Minibinder design against dihydroneopterin aldolase

A phenylalanine on a short helix was the most distinctive residue of this site on dihydroneopterin aldolase, a folate biosynthesis enzyme, here from Alphaproteobacteria. Around it lay loops and strands bearing both charged and nonpolar side chains. An 82-residue minibinder met this surface with two helices. Every structure and binding outcome here was predicted from a model of the interface, and none was measured.

Target sequence: MPESNLKRHFQLYGIEVICSIGIHQFERDAPQRILIDLDVHLDPDKEPSADNIKEALDYDTVRSAVLELSKSTHFDLQETLARQIFDLVLKMPTVIGVSVRTCKPDVYSDIREAAYILSNC

Starting binder: GKKKKKGKKRTEEEKEEELEDLAREVEHFLHQAEALFARLQRLMKRGDPESRRLFRRDARFFAEWLERASESLLRYAEEILQ

The predicted pose of the binder on its target:
């Protein structure tokens, strides 16, 4: 049976956080909007066996951890923020792959999104 | 970058580099301000209830951002002019 070829993932798109990020001094004092999109790939062999949140990855926990991390310190680079989010989420139970997109929507009027993607999936 | 605490004696070359850095800071501030304003203009053009709500939220954010960013630039300029 091809059931063993199933793939499972969550998408948490459009997470908005006010983040201290950038290499310029004023960016340390005037945080800006960052949009974060996550794809979180889950072990197909660990699908919940019952209709019970205790058997599933809780996306509220994922969301809260990402927000806390993003607000925890100043980041000079989107690469650093993205790497730390990636590492944080990849360590969570049942997670086998992560794609992180960080986006600065408010840096240039003629560029709608200055975005960086880090992914193993 | 590496940062060295400078005394009150700075060379003319160091003063010139600081002014160039301040100019770059102002340039990037203006780019972000323009991007935020362009967003407000787009929301105003739409006119639907959700766009009006976002306009009010983002206008408040823009005003607060301007205050913080301009204060930061002023402090930096004051340090350079010593």
């Amino acid at each position: 049976m091809p059931e063993s070829n199933l793939k499972r993932h969550f998408q948490l798109y459009g997470i908005e956080v006010i983040c201290s990020i950038g290499i310029h001094q004023f960016e340390r004092d005037a945080p800006q909007r960052i949009l974060i999109d996550l794809d979180v790939h889950l072990d197909p062999d660990k699908e919940p066996s019952a209709d019970n949140i205790k058997e599933a990855l809780d996306y509220d926990t994922v969301r809260s951890a990402v927000l806390e991390l993003s607000k925890s310190t100043h980041f000079d680079l989107q690469e650093t923020l993205a790497r730390q989010i990636f590492d944080l989420v990849l360590k969570m139970p049942t997670v086998i792959g992560v794609s992180v997109r960080t986006c600065k929507p408010d840096v240039y009027s003629d560029i709608r999104e200055a975005a960086y993607i880090l992914s193993n999936c | 970058g590496k940062k060295k605490k400078k005394g009150k004696k700075r060379t003319e070359e160091e003063k010139e580099e600081e002014l160039e850095d301040l100019a770059r800071e102002v340039e990037h501030f203006l780019h972000q301000a323009e991007a935020l304003f362009a967003r407000l203009q787009r929301l105003m053009k739409r006119g639907d209830p959700e766009s009006r709500r976002l306009f009010r939220r983002d206008a408040r954010f823009f005003a607060e951002w301007l205050e913080r960013a301009s204060e930061s630039l002023l402090r930096y300029a004051e340090e350079i002019l010593q």

Each variant was made from the best design so far and compared with it. Target residues are marked as such, and all others belong to the binder.

Variant 1. A38P changed a helix 1 alanine that grazed target S109, and R57L changed a helix 2 arginine that formed a salt bridge with target E16, close to target R33. The resulting binder was predicted to be a far weaker hit. It had no reliable docked structure. Proline may have distorted the helix, and leucine could not keep the salt bridge, so either edit could have been responsible.

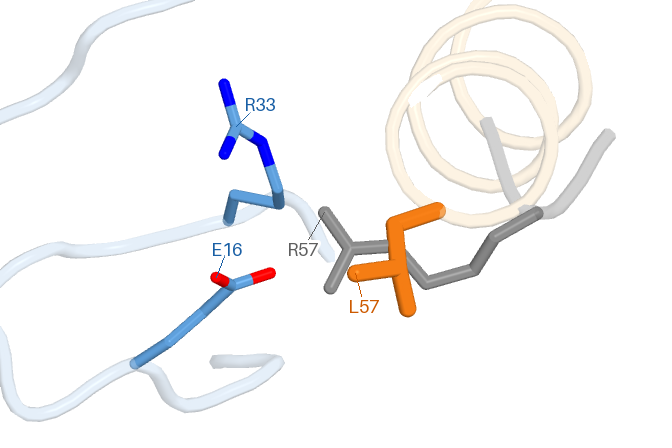
R57L, laid onto the earlier design's pose, is shown with target E16 and R33 (old side chain gray, new one orange, target residues blue). Each close-up shows one of several predicted models, with close polar atoms joined by dashes; a bond that most other predictions lack is treated as absent in the text.

Variant 2. H31Y replaced a histidine resting against target Y108, and S72N replaced a serine that contacted target F26 and hydrogen-bonded to target D29. In this binder, the pair sharply reduced predicted binding. The complex could not be modelled with confidence. Both new side chains were larger, so crowding at either position was plausible.

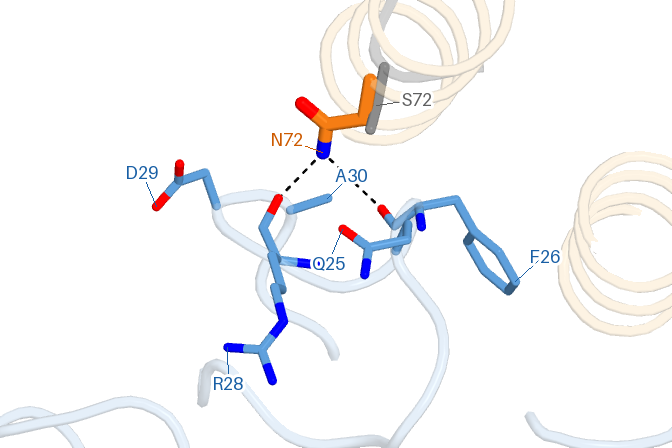
S72N is shown with target Q25, F26, R28, D29 and A30.

Variant 3. E25G removed a glutamate that lay against target H24 and Q25 and hydrogen-bonded to the backbone of target Q25 and F26. Q32M replaced a glutamine that touched target F26 and hydrogen-bonded to target E27. Binding was expected to be stronger than that of the starting design, and both edits were carried forward. G25 only brushed the target, while M32 packed against target F26 and target Q32. A flexible, nonpolar side chain beside the ring may have outweighed the lost hydrogen bonds, though this variant did not separate the edits.

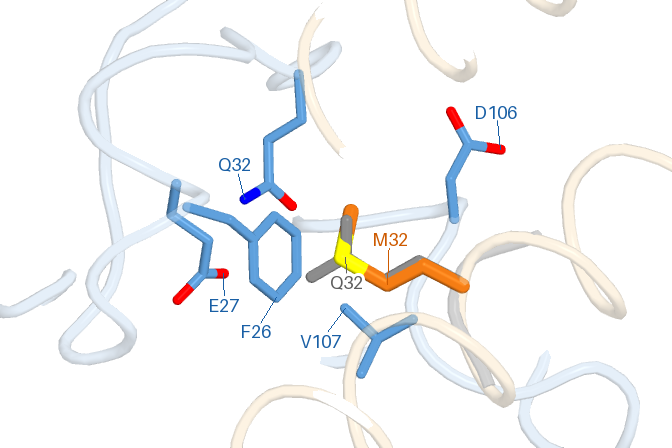
Q32M is shown with target F26, E27, Q32, D106 and V107.

Variant 4. H28Q altered a histidine that sat against target H24 and F26 and hydrogen-bonded to target E27. The edit tended to leave predicted binding alone and was not kept. Glutamine preserved the packing without the hydrogen bond, and M32 gained contact with target V107. The bond to target E27 therefore seemed dispensable.

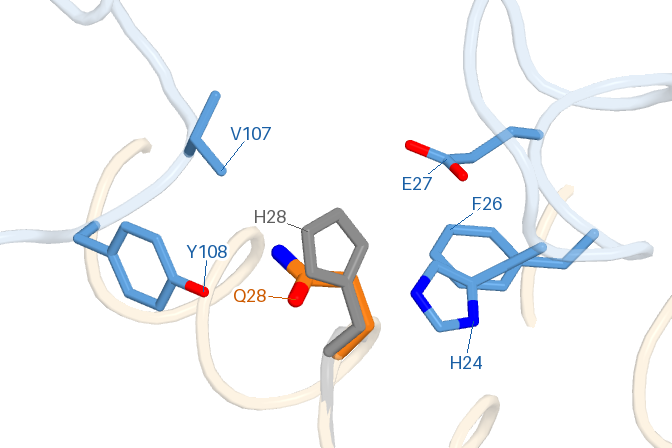
H28Q is shown with target H24, F26, E27, V107 and Y108.

Variant 5. M32F changed the methionine against target F26 and target Q32, and F61M changed the helix 2 ring covering target I18. Against the best design so far, the variant lost heavily on predicted affinity. No dependable binding mode emerged. Both positions stayed nonpolar, which pointed to shape: a rigid ring may not have fitted at 32, or methionine may have covered target I18 poorly.

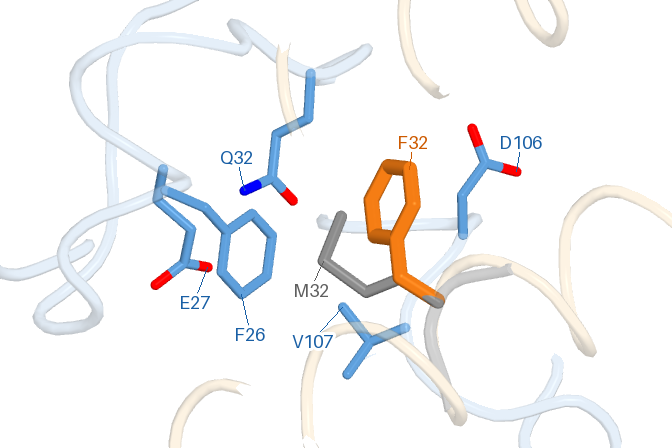
M32F is shown with target F26, E27, Q32, D106 and V107.

Variant 6. H31F replaced the histidine on target Y108, and E34L replaced a glutamate that touched and hydrogen-bonded to target S109. This binder was modelled as a much weaker hit. F31 still met target Y108, but L34 lost the hydrogen bond and scarcely reached the serine. This target loop may have needed polar partners.

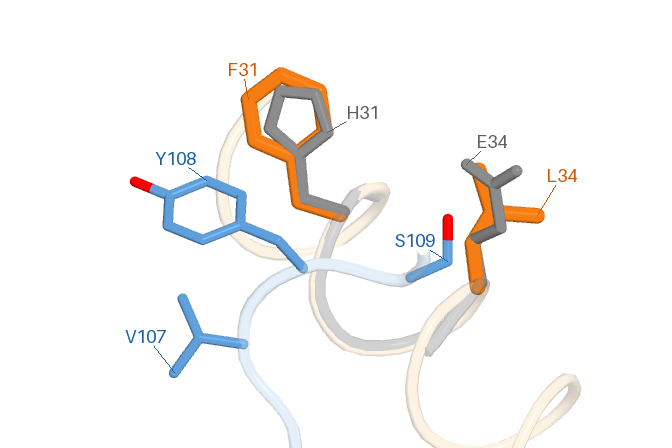
H31F and E34L are shown with target V107, Y108 and S109.

Variant 7. M32L changed the methionine beside target F26 and target Q32, and A35N enlarged an alanine tucked against target D106 and Y108. Together they greatly reduced predicted binding. L32 added contacts with target D106 and V107, and N35 hydrogen-bonded to the backbone of target D106 but left target Y108. H31 and E34 also lost their packing on target Y108 and S109. The new side chains may have pushed that loop away from helix 1, costing more than they gained.

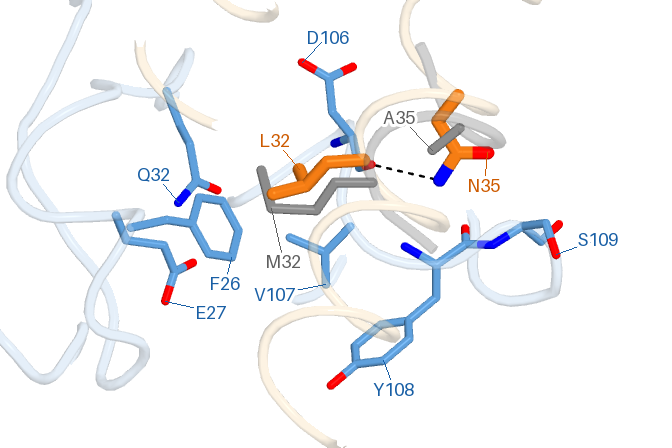
M32L and A35N are shown with target F26, E27, Q32, D106, V107, Y108 and S109.

Variant 8. R68Y replaced an arginine lying on target A30, and Y76H replaced a tyrosine that only skimmed target Q25. Binding was expected to be far weaker than that of the best design so far. The binder's placement was uncertain, leaving no contacts to explain the result. A broad ring may have fitted badly beside target A30, but neither edit was tested alone.

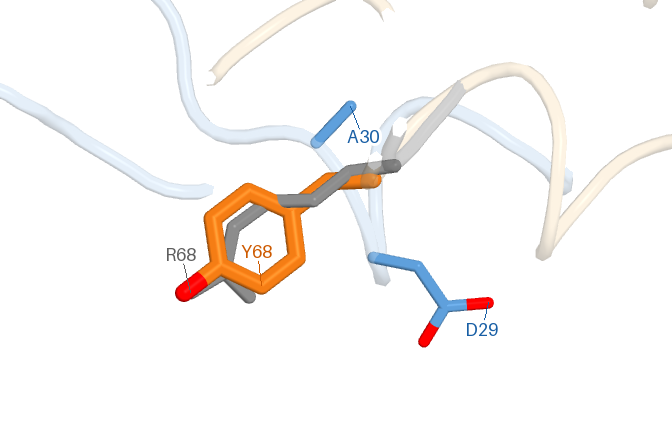
R68Y, laid onto the earlier design's pose, is shown with target D29 and A30.

Variant 9. R57Y changed the arginine paired with target E16, and F61Y added a hydroxyl to the ring on target I18. The pair tended to worsen predicted binding. Y57 packed against and hydrogen-bonded to target E16. Y61 kept target I18, reached target Q32 and R33, and hydrogen-bonded to the latter's backbone, while R39 lost contact with target R33. The new neutral bonds apparently did not make up for the lost salt bridge and packing.

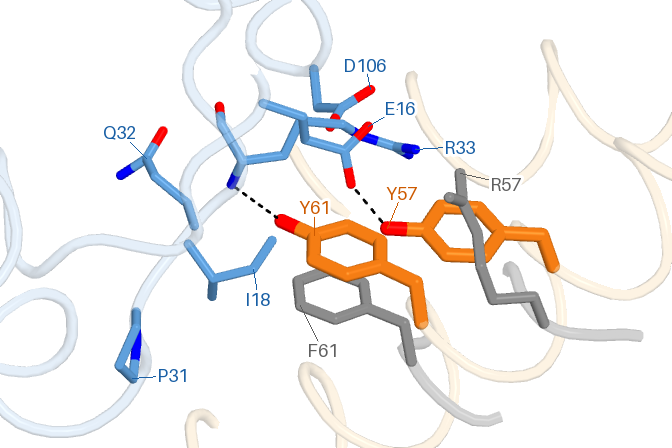
F61Y and R57Y are shown with target E16, I18, P31, Q32, R33 and D106.

Variant 10. Y76Q replaced the helix 2 tyrosine that skimmed target Q25. Against the best design so far, the variant won on predicted affinity, and the edit was kept. Q76 made equally slight contact with target Q25, so the contacts did not explain the gain. A smaller polar side chain may simply have suited this edge of the interface.

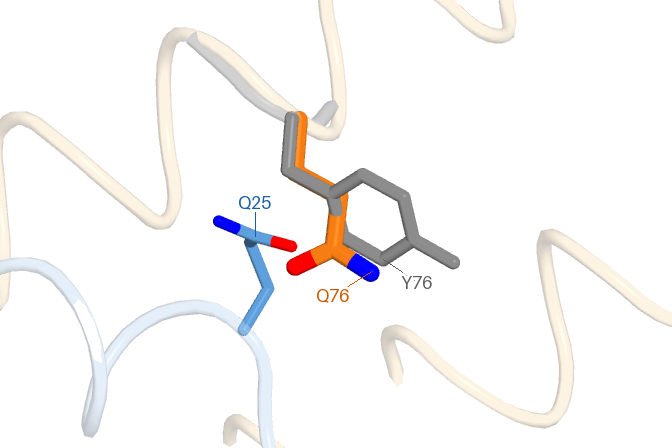
Y76Q is shown with target Q25.

Variant 11. W65E replaced the tryptophan that lay across target F26 and A30. The binder was predicted to be a far weaker hit. It had no credible docked arrangement. The edit removed a broad nonpolar surface and put a negative charge near target D29, and both changes probably hurt. As a single edit, it marked W65 as a likely anchor.

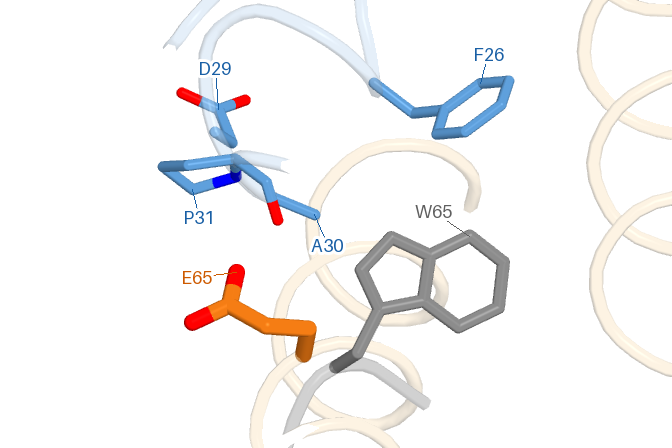
W65E, laid onto the earlier design's pose, is shown with target F26, D29, A30 and P31.

Variant 12. R57Q neutralized the arginine that paired with target E16 and sat near target R33. In this binder, the edit reduced predicted binding. Q57 made no lasting contact with the target. The salt bridge thus seemed worth more than any repulsion from target R33, consistent with the leucine and tyrosine variants at this position.

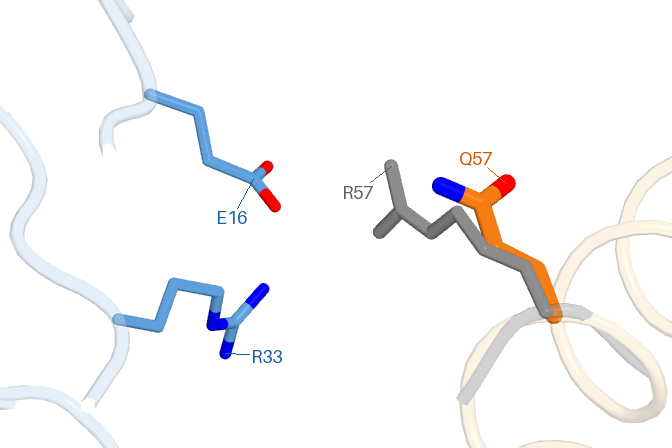
R57Q is shown with target E16 and R33.

Variant 13. F29L shrank a ring that met target F26, and E34Q removed the charge from the glutamate bonded to target S109. Binding was expected to be weaker than that of the best design so far. L29 still touched target F26, but W65 no longer did, and Q34 lost the hydrogen bond. R39 gained a salt bridge with target D106, and W65 a hydrogen bond to the backbone of target A30. Looser packing around the target ring or the lost serine bond could have outweighed these gains.

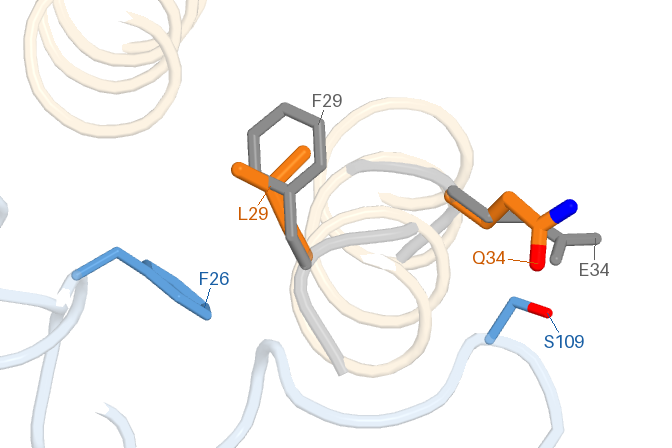
F29L and E34Q are shown with target F26 and S109.

Variant 14. F29Y added a hydroxyl to the ring against target F26, and R75Q replaced an arginine that formed a salt bridge with target D29. These edits tended to worsen predicted binding. Y29 stayed on target F26, whereas Q75 had no persistent partner. The missing salt bridge was the most visible explanation, though the hydroxyl may also have carried a cost.

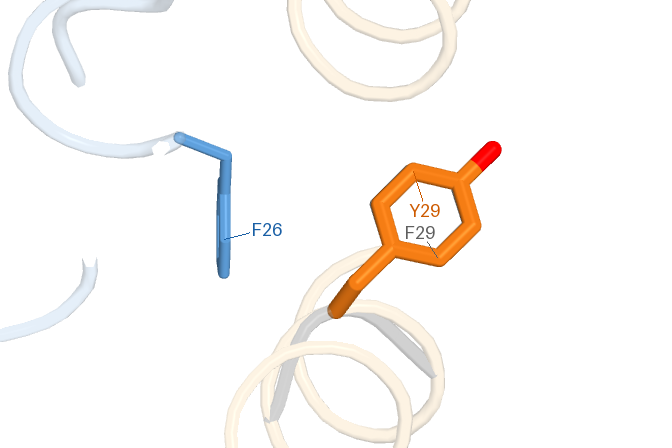
F29Y is shown with target F26.

Variant 15. L36M replaced a leucine against target D106, and A59S replaced a helix 2 alanine with no regular target contact. The variant beat the best design so far on predicted affinity, and both edits were carried forward. M36 stayed on target D106, S59 remained out of contact, and W65 gained a hydrogen bond to the backbone of target A30. The helices may have settled more favorably, but that bond also appeared in variant 13, and neither edit could be credited alone.

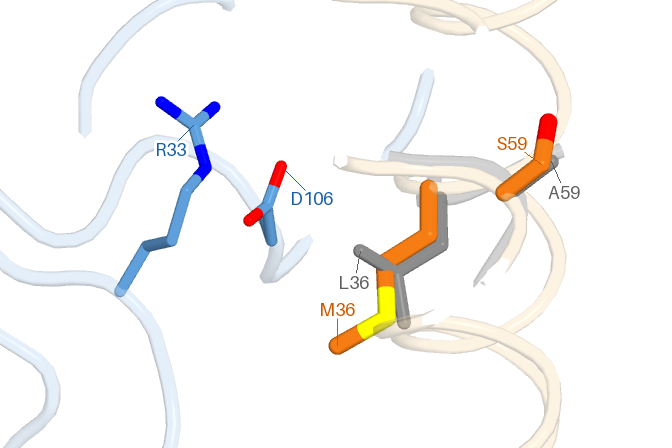
L36M and A59S are shown with target R33 and D106.

Variant 16. H31E changed the histidine on target Y108, and A35G removed the methyl group against target D106 and Y108. This binder was modelled as a weaker hit. Both new residues only grazed the loop, although A38 now packed against target S109. Lost packing was the likely cause, and glycine may also have loosened helix 1.

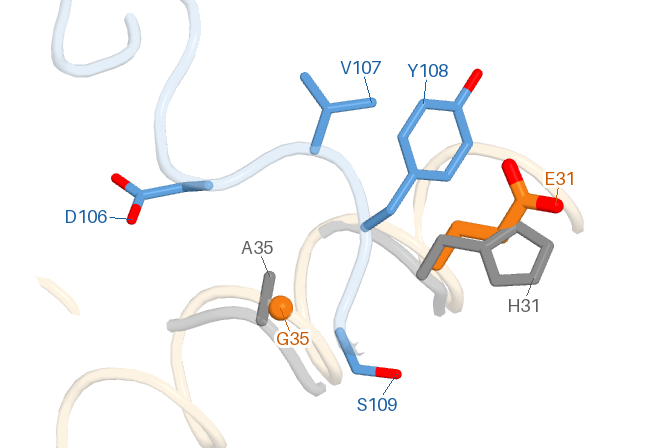
A35G and H31E are shown with target D106, V107, Y108 and S109.

Variant 17. E34W replaced the glutamate bonded to target S109, and R68I replaced the arginine on target A30. The pair lowered predicted binding. W34 touched the serine without a hydrogen bond, and I68 lay against target D29 and A30. All three replacements of E34 lost that bond and fared poorly, which suggested that it mattered, although each came with a second edit.

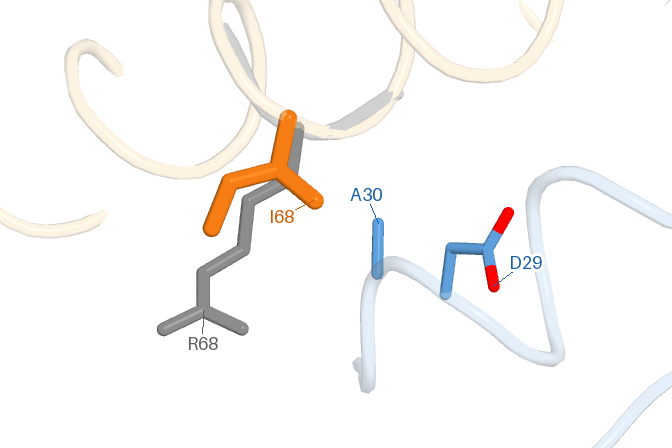
R68I is shown with target D29 and A30.

Variant 18. H28L replaced the histidine that met target H24, F26 and E27, and M36H replaced the methionine on target D106. Binding was expected to be on par with that of the best design so far, and neither edit was kept. L28 retained the packing without the hydrogen bond to target E27, H36 stayed on target D106, and M32 reached target V107. Both positions seemed tolerant, unless opposing effects cancelled.

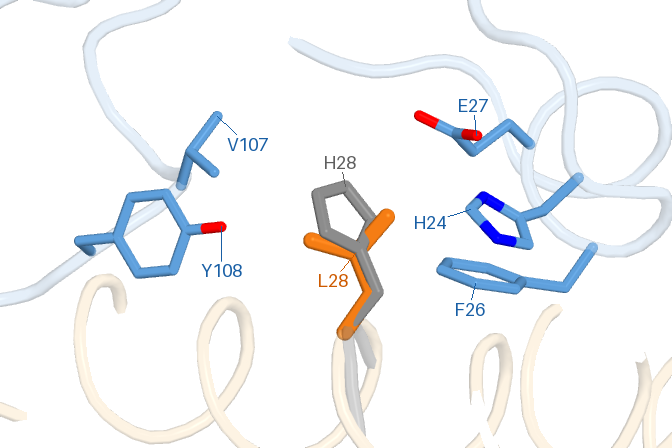
H28L is shown with target H24, F26, E27, V107 and Y108.

Variant 19. M32Q restored the original glutamine in place of the methionine against target F26 and target Q32. The reversal tended to worsen predicted binding. Glutamine still touched target F26 and hydrogen-bonded to target E27 and target Q32. This isolated the preference for methionine and suggested that nonpolar packing here was worth more than hydrogen bonds, which cost a polar side chain its contact with water.

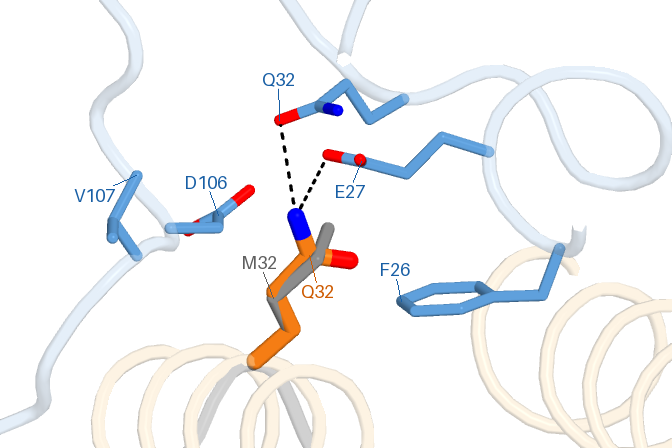
M32Q is shown with target F26, E27, Q32, D106 and V107.

The best design overall was variant 15, carrying E25G, Q32M, L36M, A59S and Y76Q. It was predicted to bind far better than the starting design, with a confidently modelled interface.

Final binder: GKKKKKGKKRTEEEKEEELEDLARGVEHFLHMAEAMFARLQRLMKRGDPESRRLFRRDSRFFAEWLERASESLLRQAEEILQ

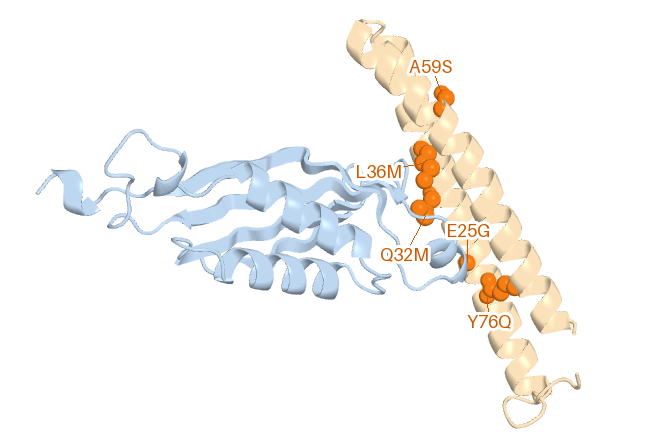
The whole final complex is shown with the target pale blue, the binder pale orange and the side chains that differ from the start as orange spheres.

The predictions favored a largely nonpolar enclosure around target F26, formed by H28, F29, M32, W65, A69, S72 and L73. Single edits supported tryptophan over glutamate at 65 and methionine over glutamine at 32, while position 28 accepted other side chains that kept its packing. At the margins, they favored arginine at 57 for target E16 and glutamine over tyrosine at 76. Paired edits gave less certain support to arginine at 75 for target D29, glutamate at 34 for target S109, histidine at 31 and alanine at 35 against target Y108, and phenylalanine at 61 on target I18. The changes to avoid were charge at 65, loss of the salt bridges and, more tentatively, proline in helix 1 or extra bulk at 35 and 72. Added hydrogen bonds did not reliably improve predicted binding when they came at the expense of packing or charge pairing.